A binder for this site on the DNA translocase FtsK of Francisella tularensis faces mixed chemistry. A helix presents polar and acidic side chains, while the neighbouring strands offer small hydrophobic residues and tyrosines. Covering the greasy parts means displacing water from the polar groups beside them.

Target sequence: KQTVIPQAQIDETSSLLEKTLNDFNINAKVVAAYPGPLITRYEIDLARGTKVSKLTNISQDLARALSTTAVRVVEVIPGKPYVGLELPNP

Starting nanobody: QVQLVESGGGLVQPGGSLRLSCAASGFTIRYNRMTWVRQAPGKGPEWIAVIVGDVPENRTDSTKGRFTISRDNAKNTLYLQMTSLKPEDTALYYCAKIIHPDDDDYYRGPGTQVTVSS

Structure prediction before any mutation:
Amino acid sequence: KQTVIPQAQIDETSSLLEKTLNDFNINAKVVAAYPGPLITRYEIDLARGTKVSKLTNISQDLARALSTTAVRVVEVIPGKPYVGLELPNP
Amino acid sequence: QVQLVESGGGLVQPGGSLRLSCAASGFTIRYNRMTWVRQAPGKGPEWIAVIVGDVPENRTDSTKGRFTISRDNAKNTLYLQMTSLKPEDTALYYCAKIIHPDDDDYYRGPGTQVTVSS
Repeated sequence: KQTVIPQAQIDETSSLLEKTLNDFNINAKVVAAYPGPLITRYEIDLARGTKVSKLTNISQDLARALSTTAVRVVEVIPGKPYVGLELPNP
Repeated sequence: QVQLVESGGGLVQPGGSLRLSCAASGFTIRYNRMTWVRQAPGKGPEWIAVIVGDVPENRTDSTKGRFTISRDNAKNTLYLQMTSLKPEDTALYYCAKIIHPDDDDYYRGPGTQVTVSS
């Protein structure tokens, strides 16, 4: 199965996500990106002690900063200690 | 363009050690789940280890404790440190960038041959 979003764009978005979250005082690292046909899920490792609600509360501000229509927070990824951020594919 | 090039394979005696390298280009390994896979002639692929966010996970019991996956994010390079090598470790070793773990979708390099023989 081929991705519909270029790898270079996925890498740019990953870097921008980390920088943007840091600007909102959220210490986070992108650890994986899974492109789908309509959305791409970025898996985020939050610094220990960071509440997931911090991401949820700023999701609209994140969308604006990332120049995208929406950012969806996936609070629980089964079997993984990461949270997800889902961005629409351009 | 995504490209993976493995190196460091060769002929080694039982009990020996070898370090495989995988140079990645066209993507940033730090943002991706990376893995090492081996395939012996006439056998299916065997997933050795995966690394996510600098956290390694062993996937094959026969190599646990002997093979260590790691990466150097600054050099965009993945490594497999192999020790206590056995003849049954003889295989083509390749690194892979996982695209979709649920679909077994990945990019891989051409691989590097490891032969463990007296």

Numbering runs sequentially along each chain, without an antibody scheme. All structures and binding effects here come from computation, not measurement.

Of the nanobody's three binding loops, CDR1 initially spans helix and strands, CDR2 rests on the target's Val31 and Tyr82, and CDR3 reaches its Gln7, Tyr34 and Pro35. Each mutant is built on the running best, and its substitutions carry forward only if it improves on that design.

## Histidine at 33

Histidine in place of Arg33, in CDR1, gives a far poorer predicted binder. Arginine hydrogen-bonds to the target's Tyr34 and forms a salt bridge with its Glu43, despite lying near its Lys80. The mutant cannot be placed reliably; histidine, shorter and mostly neutral, probably cannot keep those bonds.

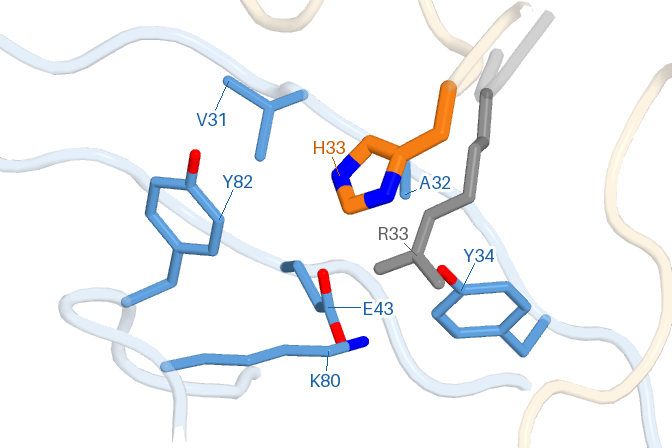
Histidine (orange) in place of Arg33 (gray), with target residues including Tyr34, Glu43 and Lys80 in blue. Only one of the repeated predictions is pictured each time, with dashes for its possible hydrogen bonds; the description keeps to bonds found in a majority of the models.

## Methionine at 31, leucine at 32

With methionine in place of Tyr31 and leucine in place of Asn32, both in CDR1, predicted affinity is much lower. Tyrosine lies against the target's Ser14, Ser15 and Val30, while asparagine only grazes the surface. No dependable binding mode emerges, and either substitution could be responsible.

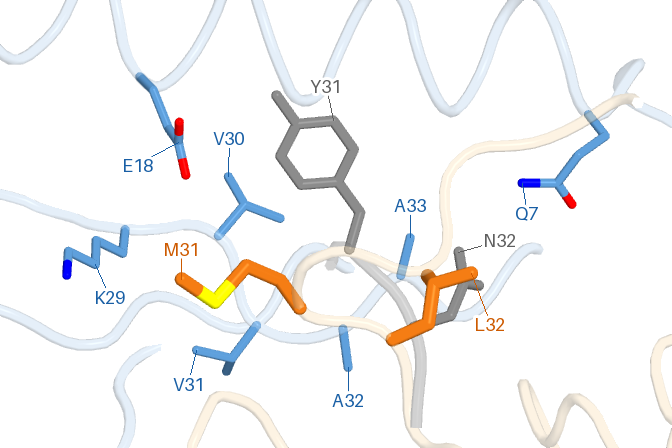
Methionine and leucine at 31 and 32, overlaid on the earlier pose near target Val30 and Val31.

## Tyrosine at 53

Tyrosine in place of Gly53, in CDR2, lowers predicted affinity. Glycine just brushes the target's Val31. The mutant's placement is uncertain, but a ring may crowd this spot or strain the loop.

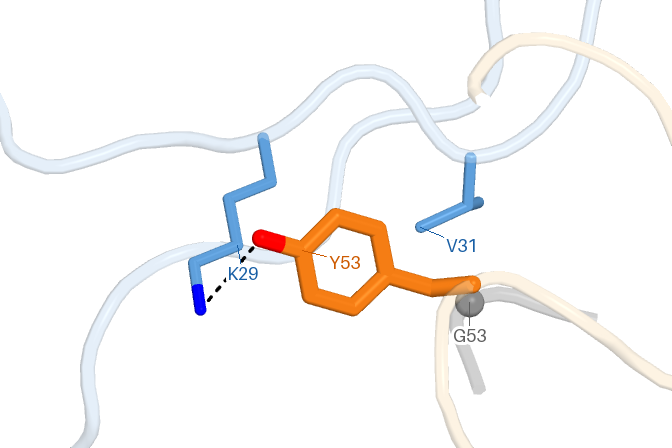
Tyrosine in place of Gly53, near target Lys29 and Val31.

## Proline at 107

The mutant with proline in place of Tyr107, in CDR3, is a poorer predicted binder. Tyrosine has no lasting target contact and the mutant has no clear pose, so contacts do not explain the loss.

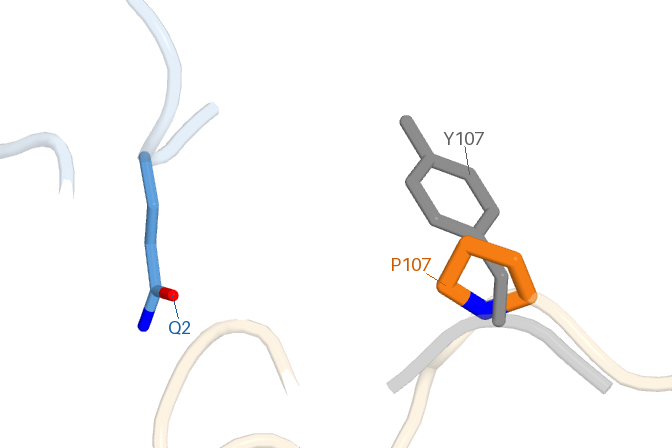
Proline in place of Tyr107, with target Gln2.

## Phenylalanine at 33

Phenylalanine in place of Arg33 makes predicted affinity much lower. The complex is unresolved, but this ring can supply neither the salt bridge to the target's Glu43 nor the hydrogen bond to its Tyr34. As with histidine, lost reach and charge are plausible causes.

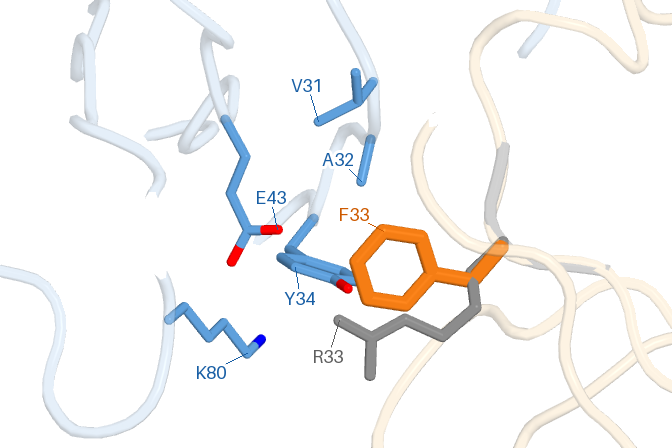
Phenylalanine in place of Arg33, overlaid on the earlier pose near target Tyr34 and Glu43.

## Lysine at 30, arginine at 31

Lysine in place of Arg30 and arginine in place of Tyr31 yield a far poorer predicted binder. These CDR1 substitutions put both a salt bridge to the target's Glu18 and the neighbouring aromatic packing at risk. No trustworthy pose remains, and their effects cannot be separated.

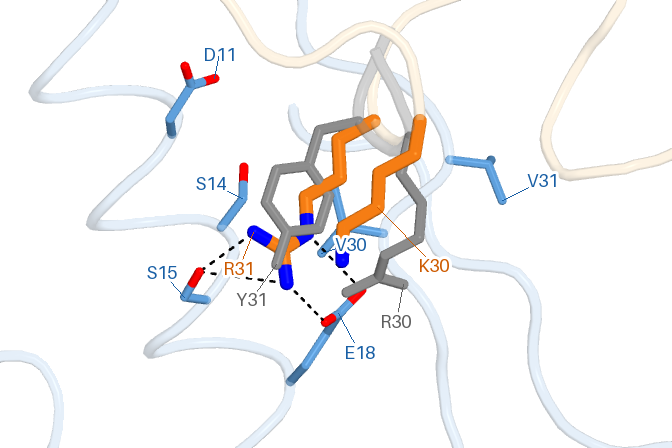
Lysine and arginine at 30 and 31, near target Ser14, Ser15 and Glu18.

## Serine at 97

Predicted affinity is lower with serine in place of Lys97, in CDR3. Lysine hydrogen-bonds to the target's Gln7. Serine is probably too short to do so, though the mutant's geometry is uncertain.

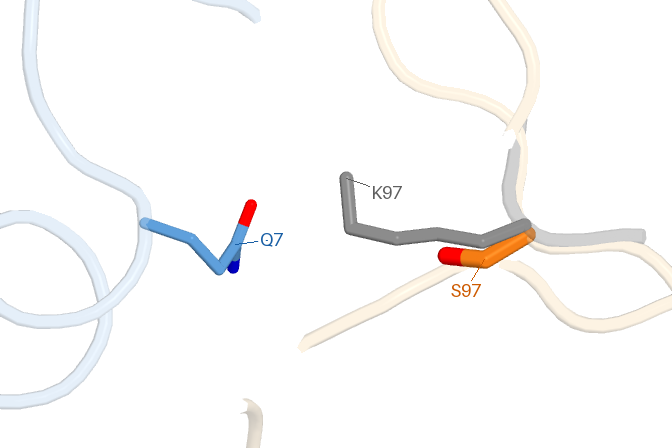
Serine in place of Lys97, with target Gln7.

## Tryptophan at 27, alanine at 53

Combining tryptophan in place of Phe27, in CDR1, with alanine in place of Gly53 gives much lower predicted affinity. Phenylalanine rests against the target's Gln7, and glycine skims its Val31. Added bulk at either position might explain why the mutant finds no convincing fit.

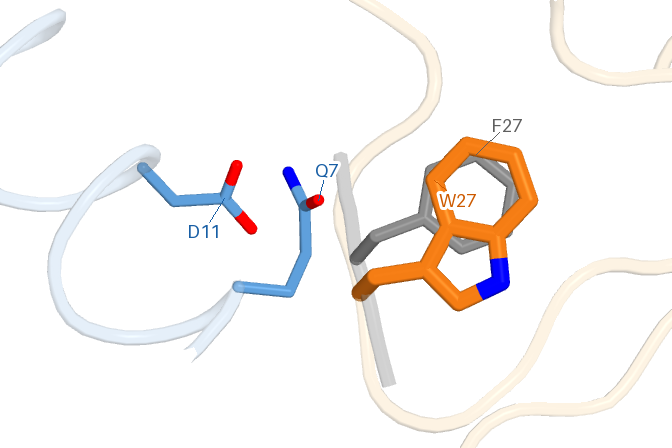
Tryptophan in place of Phe27, near target Gln7 and Asp11.

## Isoleucine at 32, tryptophan at 103

Isoleucine in place of Asn32 and tryptophan in place of CDR3's Asp103 make a far poorer predicted binder. Asparagine lightly touches the target's Gln7, Asp11 and Val31, while aspartate has no steady partner there. With the mutant's pose unsettled, contacts offer little explanation.

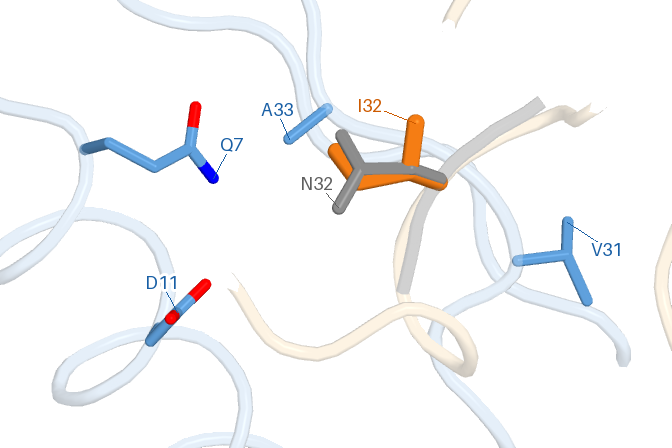
Isoleucine in place of Asn32, near target Gln7, Asp11 and Val31.

## Leucine at 52

Leucine in place of Val52, in CDR2, gives a better predicted binder, which becomes the running best. Leucine keeps valine's packing against the target's Val31 and Tyr82 and adds a backbone hydrogen bond to that tyrosine. Moving the side-chain branch away from the backbone may help the loop settle.

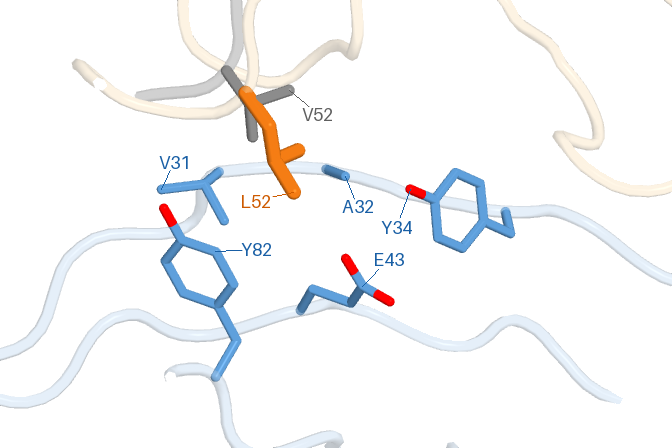
Leucine in place of Val52, near target Val31 and Tyr82.

## Phenylalanine at 31

With phenylalanine in place of Tyr31, predicted affinity is higher, and the substitution is kept. Both residues lie against the target's Asp11, Ser14 and Val30 and share a backbone-to-backbone hydrogen bond with its Ala33; phenylalanine also meets its Ser15. Removing the hydroxyl may spare the cost of burying a polar group.

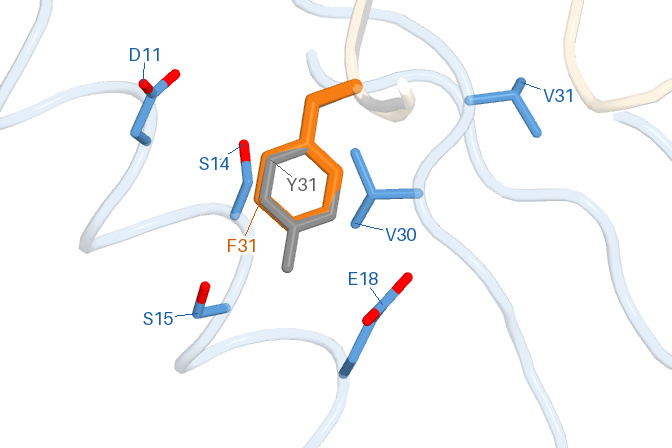
Phenylalanine in place of Tyr31, near target Ser14, Ser15 and Val30.

## Asparagine at 31

Asparagine in place of Phe31 produces a far poorer predicted binder. The ring spans the target's helix and Val30, whereas the mutant has no reliable pose. A small polar amide presumably cannot fill that space.

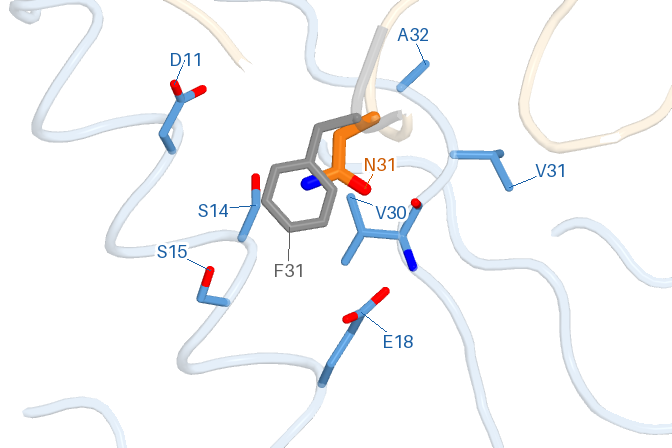
Asparagine in place of Phe31, overlaid on the earlier pose near target Ser14 and Val30.

## Leucine at 31 and 55

Leucine in place of both Phe31 and CDR2's Val55 sharply lowers predicted affinity. Valine only brushes the target's Tyr82, so losing the well-packed ring seems the likelier cause. However, neither substitution is tested alone, and the new arrangement is uncertain.

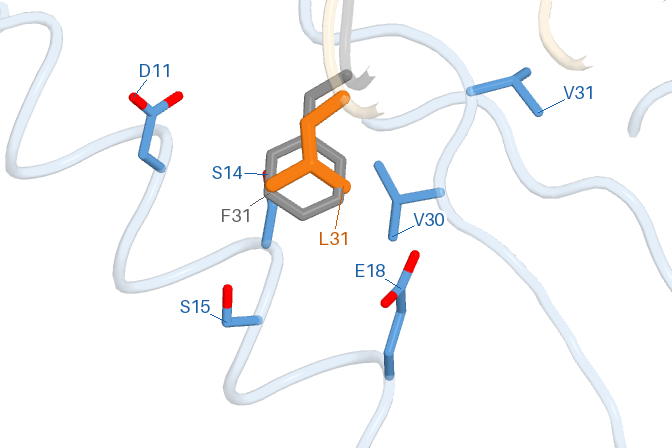
Leucine in place of Phe31, near target Ser14, Ser15 and Val30.

## Proline at 99

The mutant with proline in place of Ile99, in CDR3, is a much poorer predicted binder. Isoleucine leans on the target's Pro35. Proline may remove that hydrophobic contact or bend the loop, but no firm pose shows which.

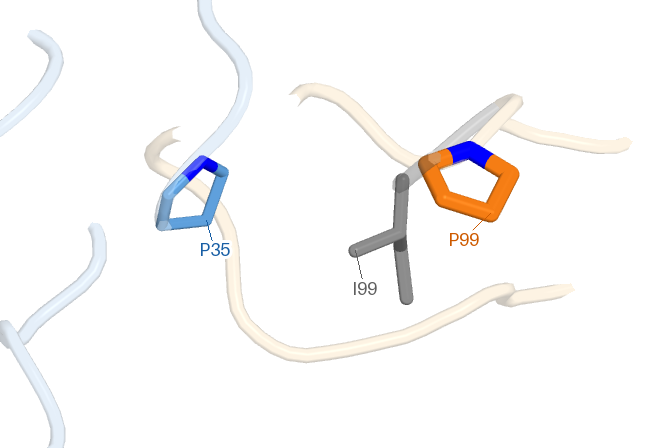
Proline in place of Ile99, overlaid on the earlier pose beside target Pro35.

## Asparagine at 31, tyrosine at 100

Asparagine in place of Phe31, with tyrosine in place of CDR3's His100, leaves predicted affinity far lower. Histidine hydrogen-bonds to the backbone of the target's Pro35; the mutant's contacts are unclear. Since asparagine alone already causes a large loss, this says little about tyrosine.

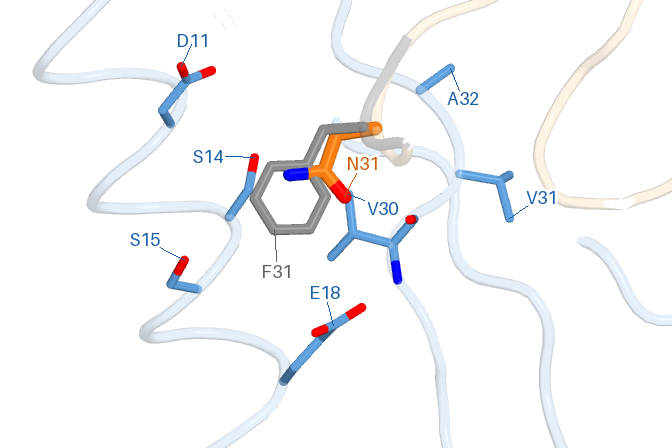
Asparagine in place of Phe31, with this double mutant overlaid on the earlier pose near target Ser14 and Val30.

## Isoleucine at 28, glycine at 103

Isoleucine in place of CDR1's Thr28 and glycine in place of Asp103 raise predicted affinity, and both carry forward. Position 28 keeps its backbone hydrogen bond to the target's Asp11 but trades its side-chain bond for packing on that residue. Glycine, like aspartate, has no persistent target contact. The binder's Phe31 also gains a backbone-to-backbone hydrogen bond with the target's Ala32. Neither substitution can be credited alone.

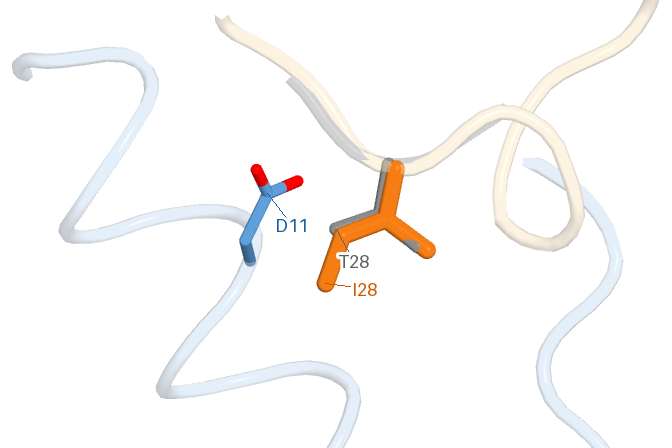
Isoleucine in place of Thr28, beside target Asp11.

## Alanine at 52

Alanine in place of Leu52 leaves predicted affinity about the same, so leucine stays. Alanine loses contact with the target's Val31 but still lies against its Tyr82, making a backbone hydrogen bond that leucine lacks in the running best. The binder's Arg33 also comes near the target's like-charged Lys80. Bulk at 52 appears dispensable.

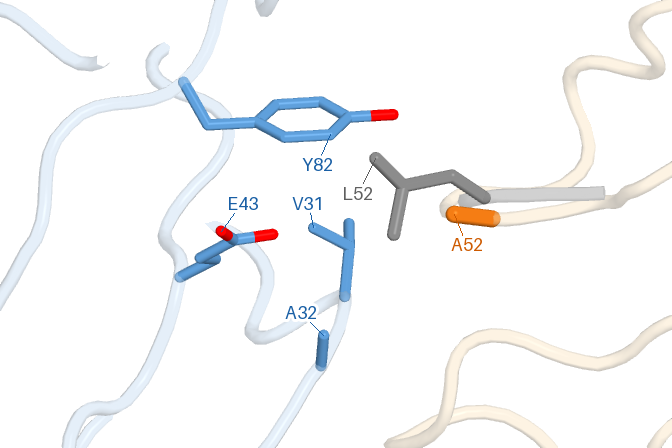
Alanine in place of Leu52, near target Val31 and Tyr82.

## Serine at 30

Serine in place of Arg30 makes a poorer predicted binder. The salt bridge to the target's Glu18 gives way to glancing contact with its Val30 and Val31. Added packing between the binder's Phe31 and the target's Asp11 apparently cannot compensate.

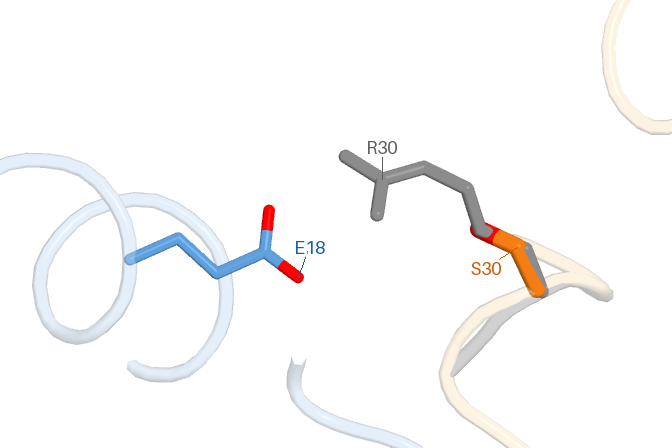
Serine in place of Arg30, with target Glu18.

## What the predictions favor

The best design overall carries Ile28, Phe31, Leu52 and Gly103, and is a far better predicted binder than the starting nanobody.

Final sequence: QVQLVESGGGLVQPGGSLRLSCAASGFIIRFNRMTWVRQAPGKGPEWIAVILGDVPENRTDSTKGRFTISRDNAKNTLYLQMTSLKPEDTALYYCAKIIHPDGDDYYRGPGTQVTVSS

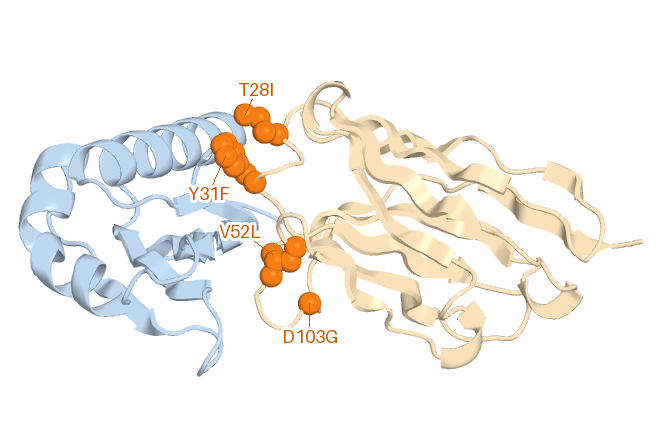
The final complex, with the target pale blue, the binder pale orange and side chains that differ from the start as orange spheres.

CDR1 carries much of the modelled interface. The predictions favor phenylalanine at 31, set against the target's helix and Val30, and arginine at 30 to pair with its Glu18. The backbones of binder residues 31 and 32 hydrogen-bond to the target strand from Val31 to Ala33. Isoleucine at 28 suits the target's Asp11, at least alongside glycine at 103.

Around this core, the binder's Val2, Phe27 and Lys97 meet the target's Gln7, with lysine preferred over serine at 97, and the binder's Pro101 rests on the target's Tyr34. Position 52 accepts leucine or alanine against the target's Tyr82. Arginine is favored at 33, although its initial bonds are not among the final contacts.

The predictions argue against histidine or phenylalanine at 33, a small polar residue at 30 or 31, tyrosine at 53, and proline at 99 or 107. They favor a nonpolar ring between helix and strand, paired backbones beside it, and long, positively charged side chains reaching the surrounding polar groups.